# Editing a nanobody against an RMI1 OB-fold domain protein

The starting design is a 113-residue nanobody (VHH), modelled against a RecQ-mediated genome instability protein 1 C-terminal OB-fold domain-containing protein from Strongyloidea. The target sequence may cover just one domain. All structures and binding effects here are computed, not measured in a laboratory.

Target: MDRFLELKIVLLADVLAKRKFWMLPKIVNVMGVCQVRGELTAKHGSWLLHIDVTDESIESQNCIVASQLLEKLLGFSVRQCEVLSREKNMYELSRCKERAMEVMKSFQRLDLVLSMEIHSQKEKLPLIVKVLSLYEALAAC

Starting nanobody: EVQLVESGGGVVQPGGSLRLSCVASRITYDLYIMAWYRQTPGNQRDWLATIYRIGYTRYADSVKGRFTVSRDNAKNTVYLQMNSLRPEDTALYYCRDIRNNYWGQGTLVTVSS

Predicted starting complex, target first:
């Protein structure tokens, strides 16, 4: 059995063309190349990170990384960083910044499977809810 | 600075076979995620096949079973083996580096009696 086929990797442009007919959001798997757009920021107590994704069907699609996924990857929340800043704990804040750089760099790996939540509304950006290496994704099948 | 060079195109009769090659102009260039496309006059480029560095492949339905993409890491080359060619396969064939969004110049395949 070819576990790669079980991942059901889709072309991002095809999904975006079909979403207007959907009644509910869908989660799809995409393989592509990511370019981080700007920096990791915080807004209203949540992490915000934009990533441009390129695949066979689309040269650049702006996506948002889900705040819950970012908290999992970073190991800390926006609130935890705010506490460290108020306490002037520069050592731990520096470690958080180092971890954030590592996480942002990890999106530039070339073997990622991205699970994206796609909404029918044209103005809603794809939401990246899960990121696995291809090896990890195949092991989980 | 880096150029992708396709080769292997030509004229072939229906039912025939051709193998296209795609090589980077620099031997040390990493061909990580590579794809083949084709284009007829007045139309957009159609995706045909993708090959990942570790050897996994994906195909468009229109060519599945007839075309095979492969790679030779020692030669830093990606191939497209085209079998059971049909007149509608006549097109300009391109390879593309998905990571860097580089395209080759294309190689012409003509399938005719």
């Amino acid at each position: 059995m070819d576990r790669f086929l079980e991942l059901k990797i889709v072309l991002l442009a095809d999904v975006l063309a079909k979403r207007k007919f959907w009644m509910l959001p869908k989660i799809v798997n995409v393989m592509g190349v990511c370019q981080v757009r700007g920096e990791l920021t915080a807004k209203h107590g949540s992490w915000l990170l934009h990533i441009d994704v390129t695949d066979e069907s689309i040269e650049s699609q702006n996506c948002i990384v889900a705040s819950q996924l970012l908290e999992k990857l970073l190991g800390f929340s926006v609130r935890q960083c705010e506490v460290l800043s108020r306490e002037k704990n520069m050592y731990e804040l520096s470690r958080c910044k180092e971890r954030a750089m590592e996480v942002m760099k990890s999106f530039q790996r070339l073997d990622l499977v991205l699970s994206m939540e796609i909404h029918s509304q044209k103005e809603k950006l794809p939401l990246i809810v899960k990121v696995l290496s291809l090896y990890e994704a195949l092991a989980a099948c | 600075e880096v150029q992708l060079v396709e080769s292997g195109g030509g004229v072939v009769q229906p039912g025939g076979s051709l193998r296209l090659s795609c090589v980077a102009s620099r031997i040390t260039y990493d061909l990580y995620i590579m794809a083949w496309y084709r284009q007829t006059p007045g139309n957009q480029r159609d995706w045909l096949a993708t090959i990942y560095r570790i050897g996994y492949t994906r195909y468009a339905d229109s060519v599945k079973g007839r075309f095979t993409v492969s790679r030779d890491n020692a030669k830093n080359t990606v191939y497209l083996q085209m079998n059971s060619l049909r007149p509608e396969d006549t097109a300009l064939y391109y390879c593309r580096d998905i990571r860097n969004n580089y395209w080759g110049q294309g190689t012409l395949v003509t399938v005719s009696s």

Numbering runs sequentially along each chain and follows no antibody scheme.

Much of the nanobody gathers around the target's Glu56, an acidic loop residue. The binder's Thr50 hydrogen-bonds to it, Arg58 forms a salt bridge with it, Tyr37 and Arg96 hydrogen-bond to its backbone, and Trp47 and Ile98 lie against it. In CDR2, Tyr52, Ile54 and Tyr56 cover a hydrophobic patch made of the target's Phe4, Met31, Leu134 and Leu138. Tyr32 in CDR1 and Arg99 in CDR3 rest on the target's Leu110.

Each round edits the best design so far, called the parent, and is compared with it. Edits always refer to the nanobody.

## Round 1

The edit p.Arg58Phe scores far below the parent. In CDR2, Arg58 lies along the target's Phe4 and Ile9 while pairing its charge with Glu56. Phenylalanine could suit the hydrophobic neighbours but cannot make the salt bridge, which may explain why the variant has no reliably modelled placement.

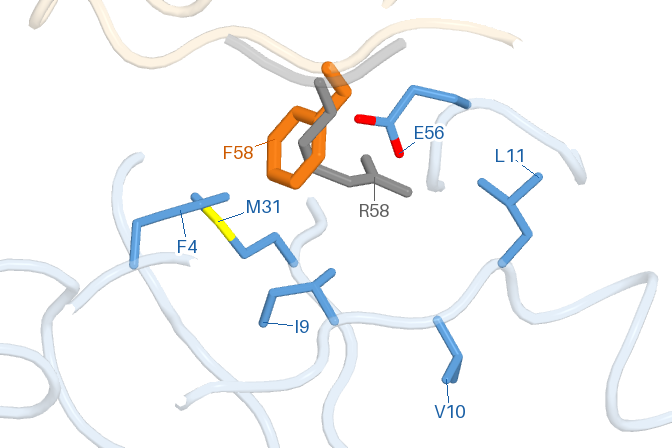
The edit p.Arg58Phe near target Phe4, Ile9 and Glu56, with the old side chain gray, the new one orange and target residues blue. Only one of the repeated predictions is pictured each time, with dashes for its possible hydrogen bonds; the description keeps to bonds found in a majority of the models.

## Round 2

Together, p.Thr50Arg and p.Thr57Asp are predicted to destabilize the complex severely. The binding orientation becomes uncertain. Thr50 hydrogen-bonds to the target's Glu56, while Thr57 only grazes Phe4. An arginine beside a glutamate looks attractive, but it may be too long for the space threonine fills. The added aspartate could also be responsible.

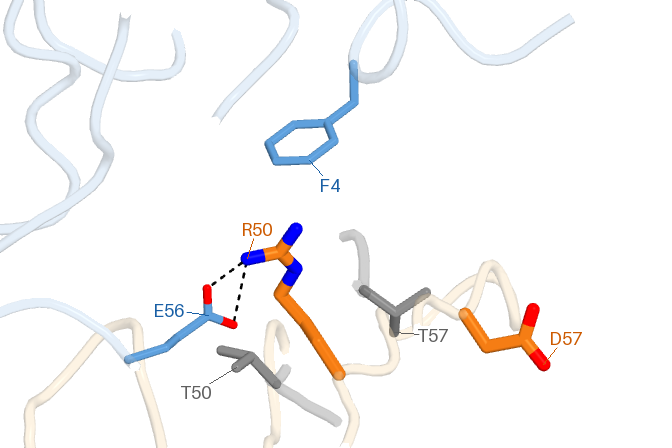
The edits p.Thr50Arg and p.Thr57Asp, with target Phe4 and Glu56.

## Round 3

With p.Tyr52Arg, the modelled interaction gets stronger. Tyr52 sits against the target's Phe4 and Met31. Arginine gives up Phe4, keeps Met31 and reaches Asp111 to form a salt bridge, so it seems well suited to a site where a hydrophobic surface borders an acid. The binder's Ile54 also gains contact with Asp111, and Arg58 hydrogen-bonds to the backbone of the target's Ile9. This variant becomes the parent.

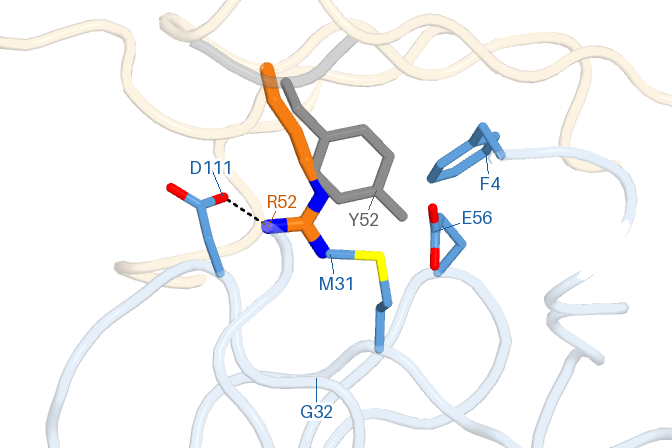
The edit p.Tyr52Arg, with target Phe4, Met31 and Asp111.

## Round 4

The combination p.Arg58Ile, p.Ile98Tyr and p.Arg99Tyr scores far below the parent. Isoleucine cannot make Arg58's hydrogen bond to the target's Ile9. In CDR3, rigid rings replace Ile98, which meets the target's Asp55 and Glu56, and Arg99, which meets Leu110. No dependable complex emerges, so the blame cannot be apportioned.

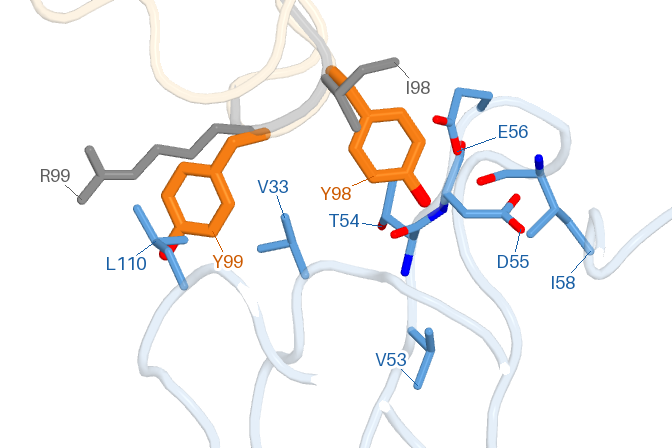
The edits p.Ile98Tyr and p.Arg99Tyr laid onto the parent's pose, with target Asp55, Glu56 and Leu110.

## Round 5

Making p.Arg52Glu, p.Tyr56Trp and p.Thr57Arg greatly weakens the modelled interaction. Glutamate puts a negative charge where Arg52 pairs with the target's Asp111, making repulsion a plausible cause. Tryptophan also adds bulk where Tyr56 fits against Phe4, Leu134 and Leu138, while Thr57 has no consistent contact to lose. The variant's placement is too uncertain to separate these effects.

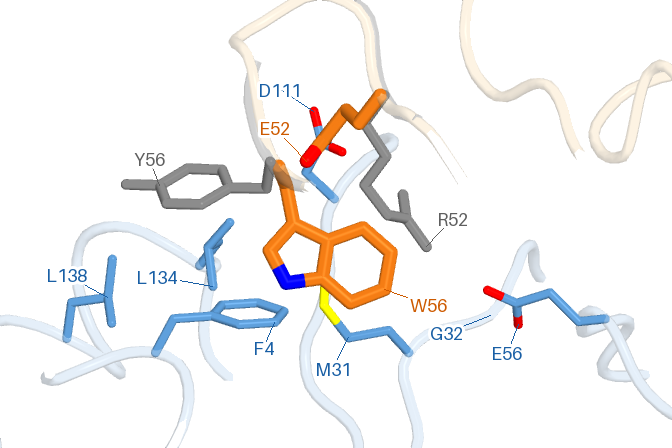
The edits p.Arg52Glu and p.Tyr56Trp laid onto the parent's pose, with target Phe4, Asp111, Leu134 and Leu138.

## Round 6

A large destabilization is predicted for p.Tyr32Phe, p.Ile98Lys and p.Arg99Thr together. In this parent, Tyr32 touches the target's Leu110 and hydrogen-bonds to Asp111, and phenylalanine lacks the hydroxyl for that bond. Lysine brings a charge to the hydrophobic contact at position 98, and threonine may be too short to reach Leu110 from position 99. With no trustworthy docking, each remains only a possible cause.

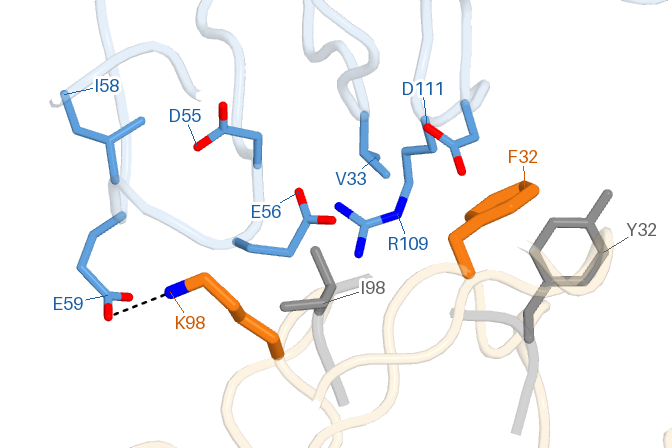
The edits p.Ile98Lys and p.Tyr32Phe, with target Asp55, Glu56 and Asp111.

## Round 7

The pair p.Arg52Lys and p.Ile54Thr scores far below the parent. Both original residues contact the target's Asp111, and the variant finds no convincing position. Lysine keeps the positive charge but lacks arginine's flat, hydrogen-bonding guanidinium group, while threonine offers less hydrophobic surface than isoleucine. Even chemically modest edits can be costly in combination.

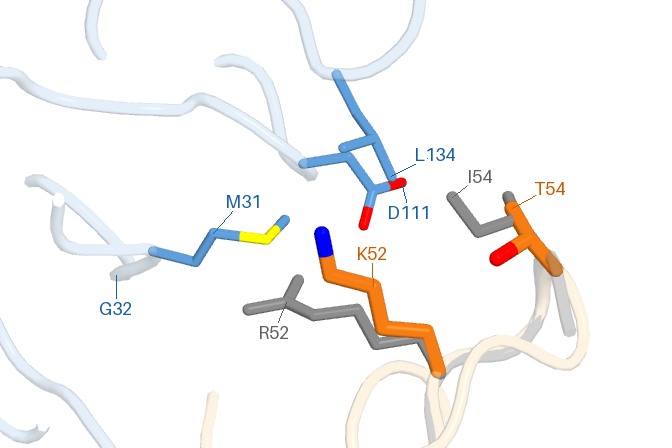
The edits p.Arg52Lys and p.Ile54Thr laid onto the parent's pose, with target Met31, Asp111 and Leu134.

## Round 8

The edits p.Tyr56Thr and p.Ile98Leu are predicted to stabilize the complex. Thr56 keeps the target's Phe4 but no longer reaches Leu134 or Leu138, and Leu98 meets Asp55 and Glu56 as isoleucine did. The binder's Arg58 and Arg96 lose their hydrogen bonds to the backbones of Ile9 and Asp55, respectively. These contacts do not explain the gain, and neither edit can be credited alone. Both pass into the new parent.

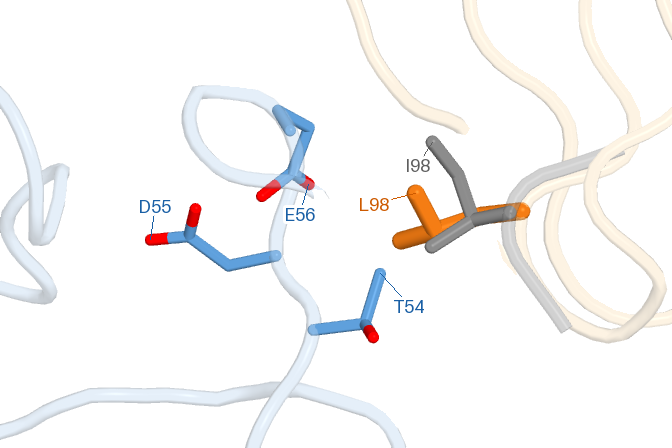
The edit p.Ile98Leu, with target Thr54, Asp55 and Glu56.

## Round 9

With p.Tyr32Arg, p.Ile33Leu and p.Arg58Leu, the modelled interaction gets much weaker. Its geometry is unresolved. The edits replace Tyr32, which hydrogen-bonds to the target's Asp111, and Ile33, which only brushes Val33 and Leu110. Leucine at 58 also removes the salt bridge to Glu56. That loss is a reasonable suspect given round 1, although it is not isolated here.

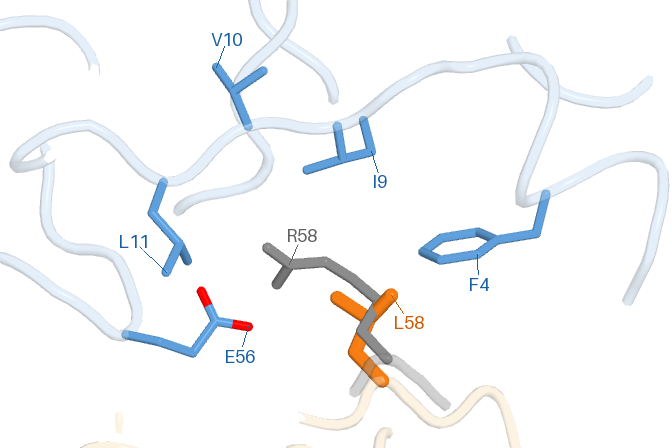
The edit p.Arg58Leu, with target Phe4, Ile9 and Glu56.

## Round 10

The set p.Ile54Arg, p.Arg96Lys and p.Arg99Met scores far below the parent. Ile54 lies between the target's Asp111 and Leu134, where a long, charged side chain may fit poorly. Arg96 only skims the stretch around Asp55 and Glu56 in this parent, and Arg99 rests on Leu110. The variant cannot be placed with confidence, so the cause stays open.

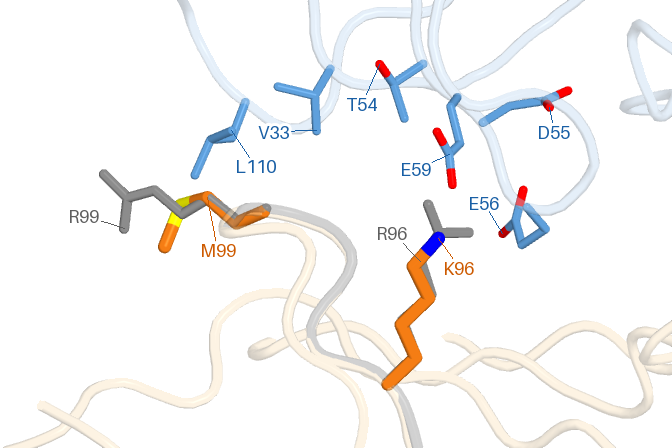
The edits p.Arg99Met and p.Arg96Lys laid onto the parent's pose, with target Asp55, Glu56, Glu59 and Leu110.

## Round 11

On its own, p.Thr57Pro is predicted to destabilize the complex. Threonine's faint contact with the target's Phe4 disappears, and proline makes no lasting one in its place. The larger changes are elsewhere: the binder's Tyr32 loses its hold on the target's Asp111, and Arg52 loses its salt bridge to the same residue. Proline restricts the backbone and may shift how CDR2 sits in this parent.

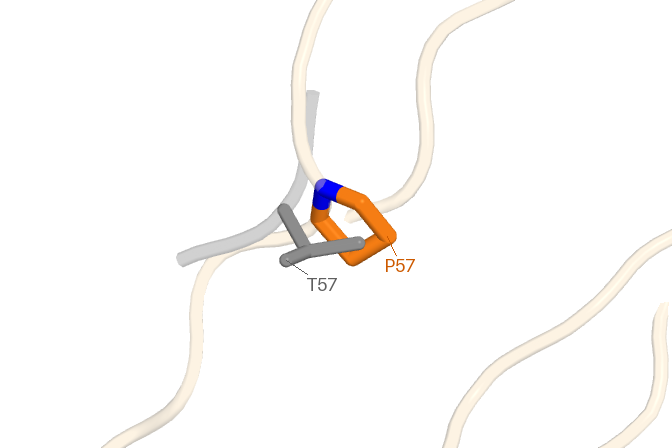
The edit p.Thr57Pro, with no target residue close enough to be drawn.

## Round 12

Combining p.Tyr32Arg, p.Thr56Tyr and p.Thr57Pro makes the modelled interaction stronger. The restored Tyr56 again spans the target's Phe4, Leu134 and Leu138, and Pro57 now touches Met1. Arg32 keeps Leu110 but gives up tyrosine's contacts with Asp111. Elsewhere, the binder's Ile33 settles against Leu110, Arg52 lies closer to Asp111 and Arg96 regains its hydrogen bond to the Asp55 backbone, though Ile54 leaves Leu134.

Proline alone lowered the score, so either its effect depends on its neighbours or the other edits outweigh it. All three are carried into the new parent.

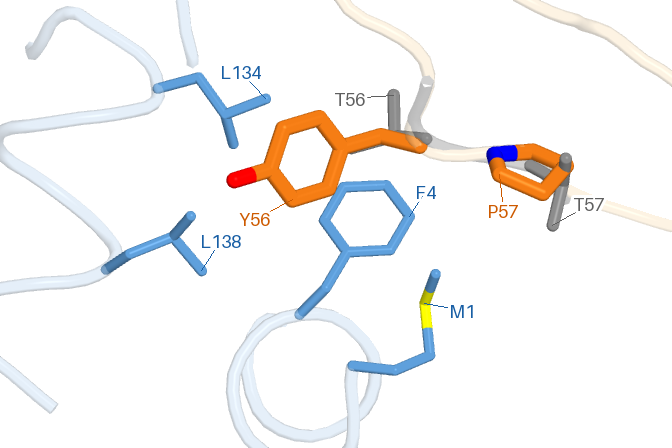
The edits p.Thr56Tyr and p.Thr57Pro, with target Met1, Phe4, Leu134 and Leu138.

## Round 13

The single edit p.Arg58Ile scores far below the parent. Arg58 again lies along the target's Phe4 and Ile9 and pairs with Glu56, whereas the variant has no well-defined binding mode. Since both an aromatic and an aliphatic replacement fare badly alone, hydrophobic surface seems insufficient here without arginine's reach and polar tip.

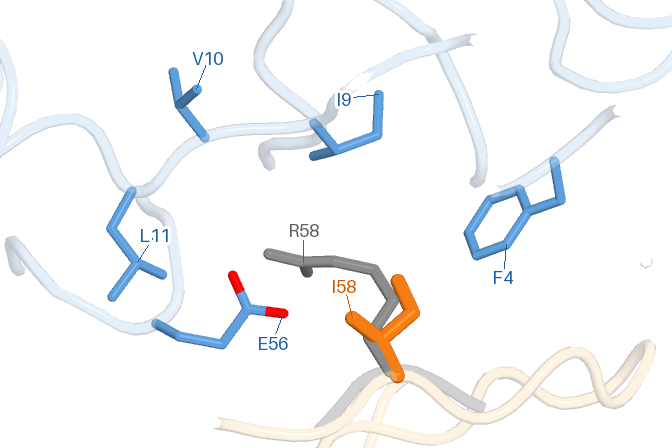
The edit p.Arg58Ile laid onto the parent's pose, with target Phe4, Ile9 and Glu56.

## Round 14

The modelled interaction weakens sharply with p.Arg52Ala. Alanine loses both the salt bridge to the target's Asp111 and the contact with Met31, and only just reaches Leu134. The binder's Ile33 shifts from Leu110 to Met31, and Ile54 from Asp111 to Leu134. Together with round 3, this suggests that Arg52 both contributes directly and keeps its neighbours in register.

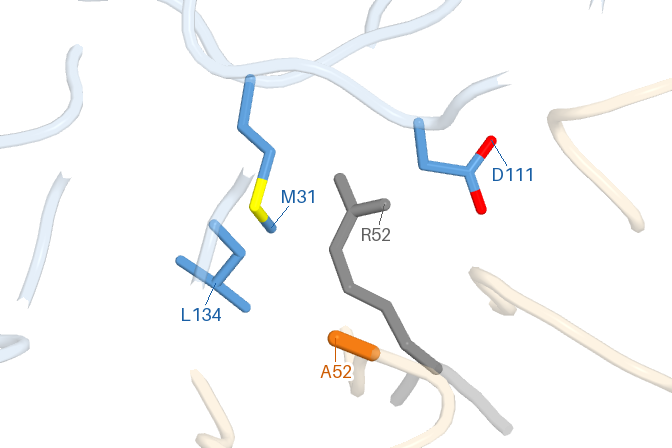
The edit p.Arg52Ala, with target Met31, Asp111 and Leu134.

## Round 15

The edit p.Arg99Lys scores about level with the parent, which is retained. Lysine rests against the target's Leu110 just as arginine does. Both have a long hydrocarbon stem and a positive tip, so this contact apparently does not need the guanidinium group.

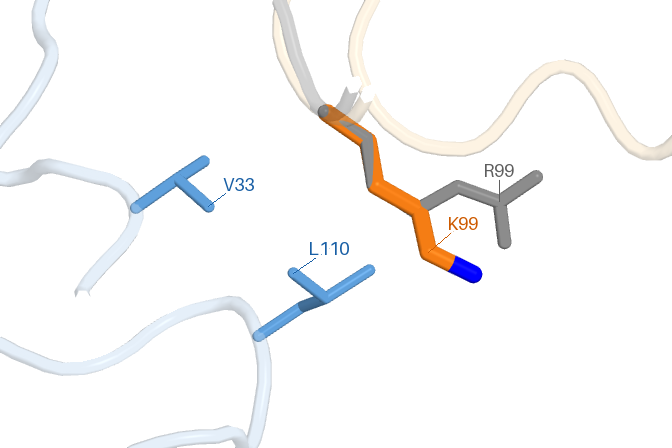
The edit p.Arg99Lys, with target Val33 and Leu110.

## Round 16

Together, p.Tyr56Phe and p.Arg96Lys are predicted to destabilize the complex greatly. Phe56 keeps the target's Phe4 and Leu134 but loses Leu138. Lys96 trades arginine's hydrogen bonds to the Asp55 and Glu56 backbone for a salt bridge with Glu59, and the binder's Trp103 replaces Asn101 as a hydrogen-bond partner of Glu59. The new salt bridge apparently does not make up for the losses, though either edit could be the costly one.

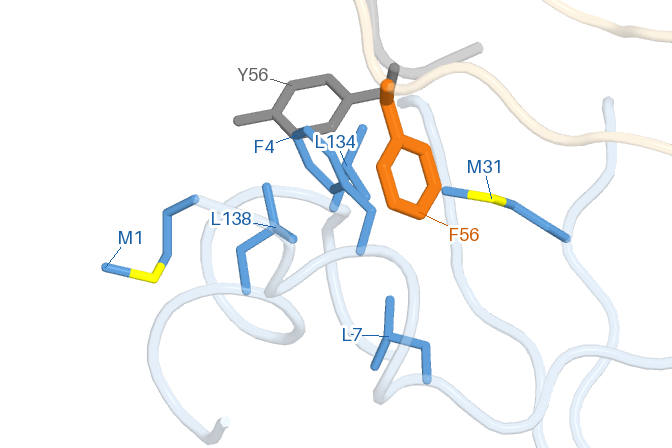
The edit p.Tyr56Phe, with target Phe4, Leu134 and Leu138.

## Round 17

With p.Pro57Leu and p.Leu98Gly, the design scores far below the parent. Leucine replaces the proline that touches the target's Met1, and glycine removes the side chain that lies against Asp55 and Glu56. Both could loosen their loops, and glycine probably leaves a gap, but the model gives no reliable complex in which to check.

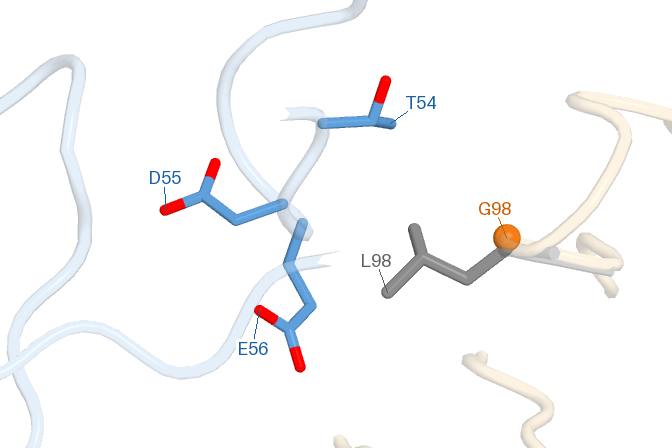
The edit p.Leu98Gly laid onto the parent's pose, with target Thr54, Asp55 and Glu56.

## The final design

The best design is the one from round 12. It scores far above the start, and its interface is predicted with confidence. Its net edits are p.Tyr32Arg, p.Tyr52Arg, p.Thr57Pro and p.Ile98Leu.

Final nanobody: EVQLVESGGGVVQPGGSLRLSCVASRITYDLRIMAWYRQTPGNQRDWLATIRRIGYPRYADSVKGRFTVSRDNAKNTVYLQMNSLRPEDTALYYCRDLRNNYWGQGTLVTVSS

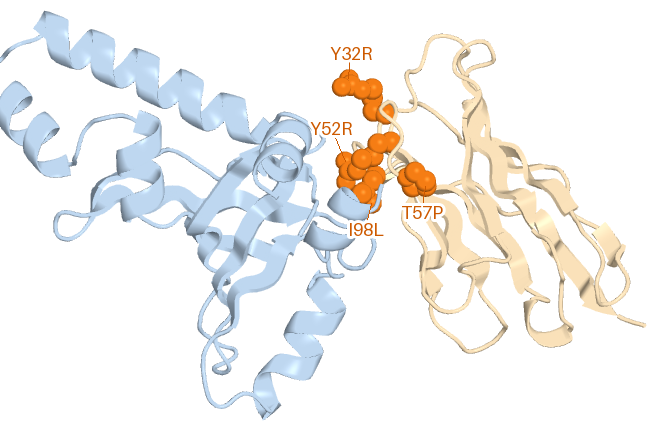
The whole final complex, with the target pale blue, the binder pale orange and the side chains that differ from the start as orange spheres.

## What this target wants from a binder

The predictions most clearly favor arginine at binder positions 52 and 58. Each lays its stem along hydrophobic target residues and ends at an acid: Arg52 crosses Met31 to Asp111, and Arg58 runs past Phe4 and Ile9 to Glu56. Around Glu56, the favored design keeps Tyr37, Trp47 and the small, polar Thr50, with Arg96 bonding to the target backbone and a branched hydrophobic residue at 98. These positions were changed only in combinations or not at all, so their individual requirements are less certain.

At binder position 56, tyrosine covers the target's helical Phe4, Leu134 and Leu138, although threonine also appears in an improved design. The target's Leu110 accepts either arginine or lysine from position 99, alongside the binder's Arg32 and Ile33. Proline at 57 is favored only together with Arg32 and Tyr56.

The predictions argue against hydrophobic replacements at 58 and against truncating 52. More tentatively, they disfavor an acid at 52, a large residue at 50, lysine at 96 and glycine at 98. Positive charge alone does not appear to satisfy this target's acidic loops, and the side chain carrying it also needs the right length and shape.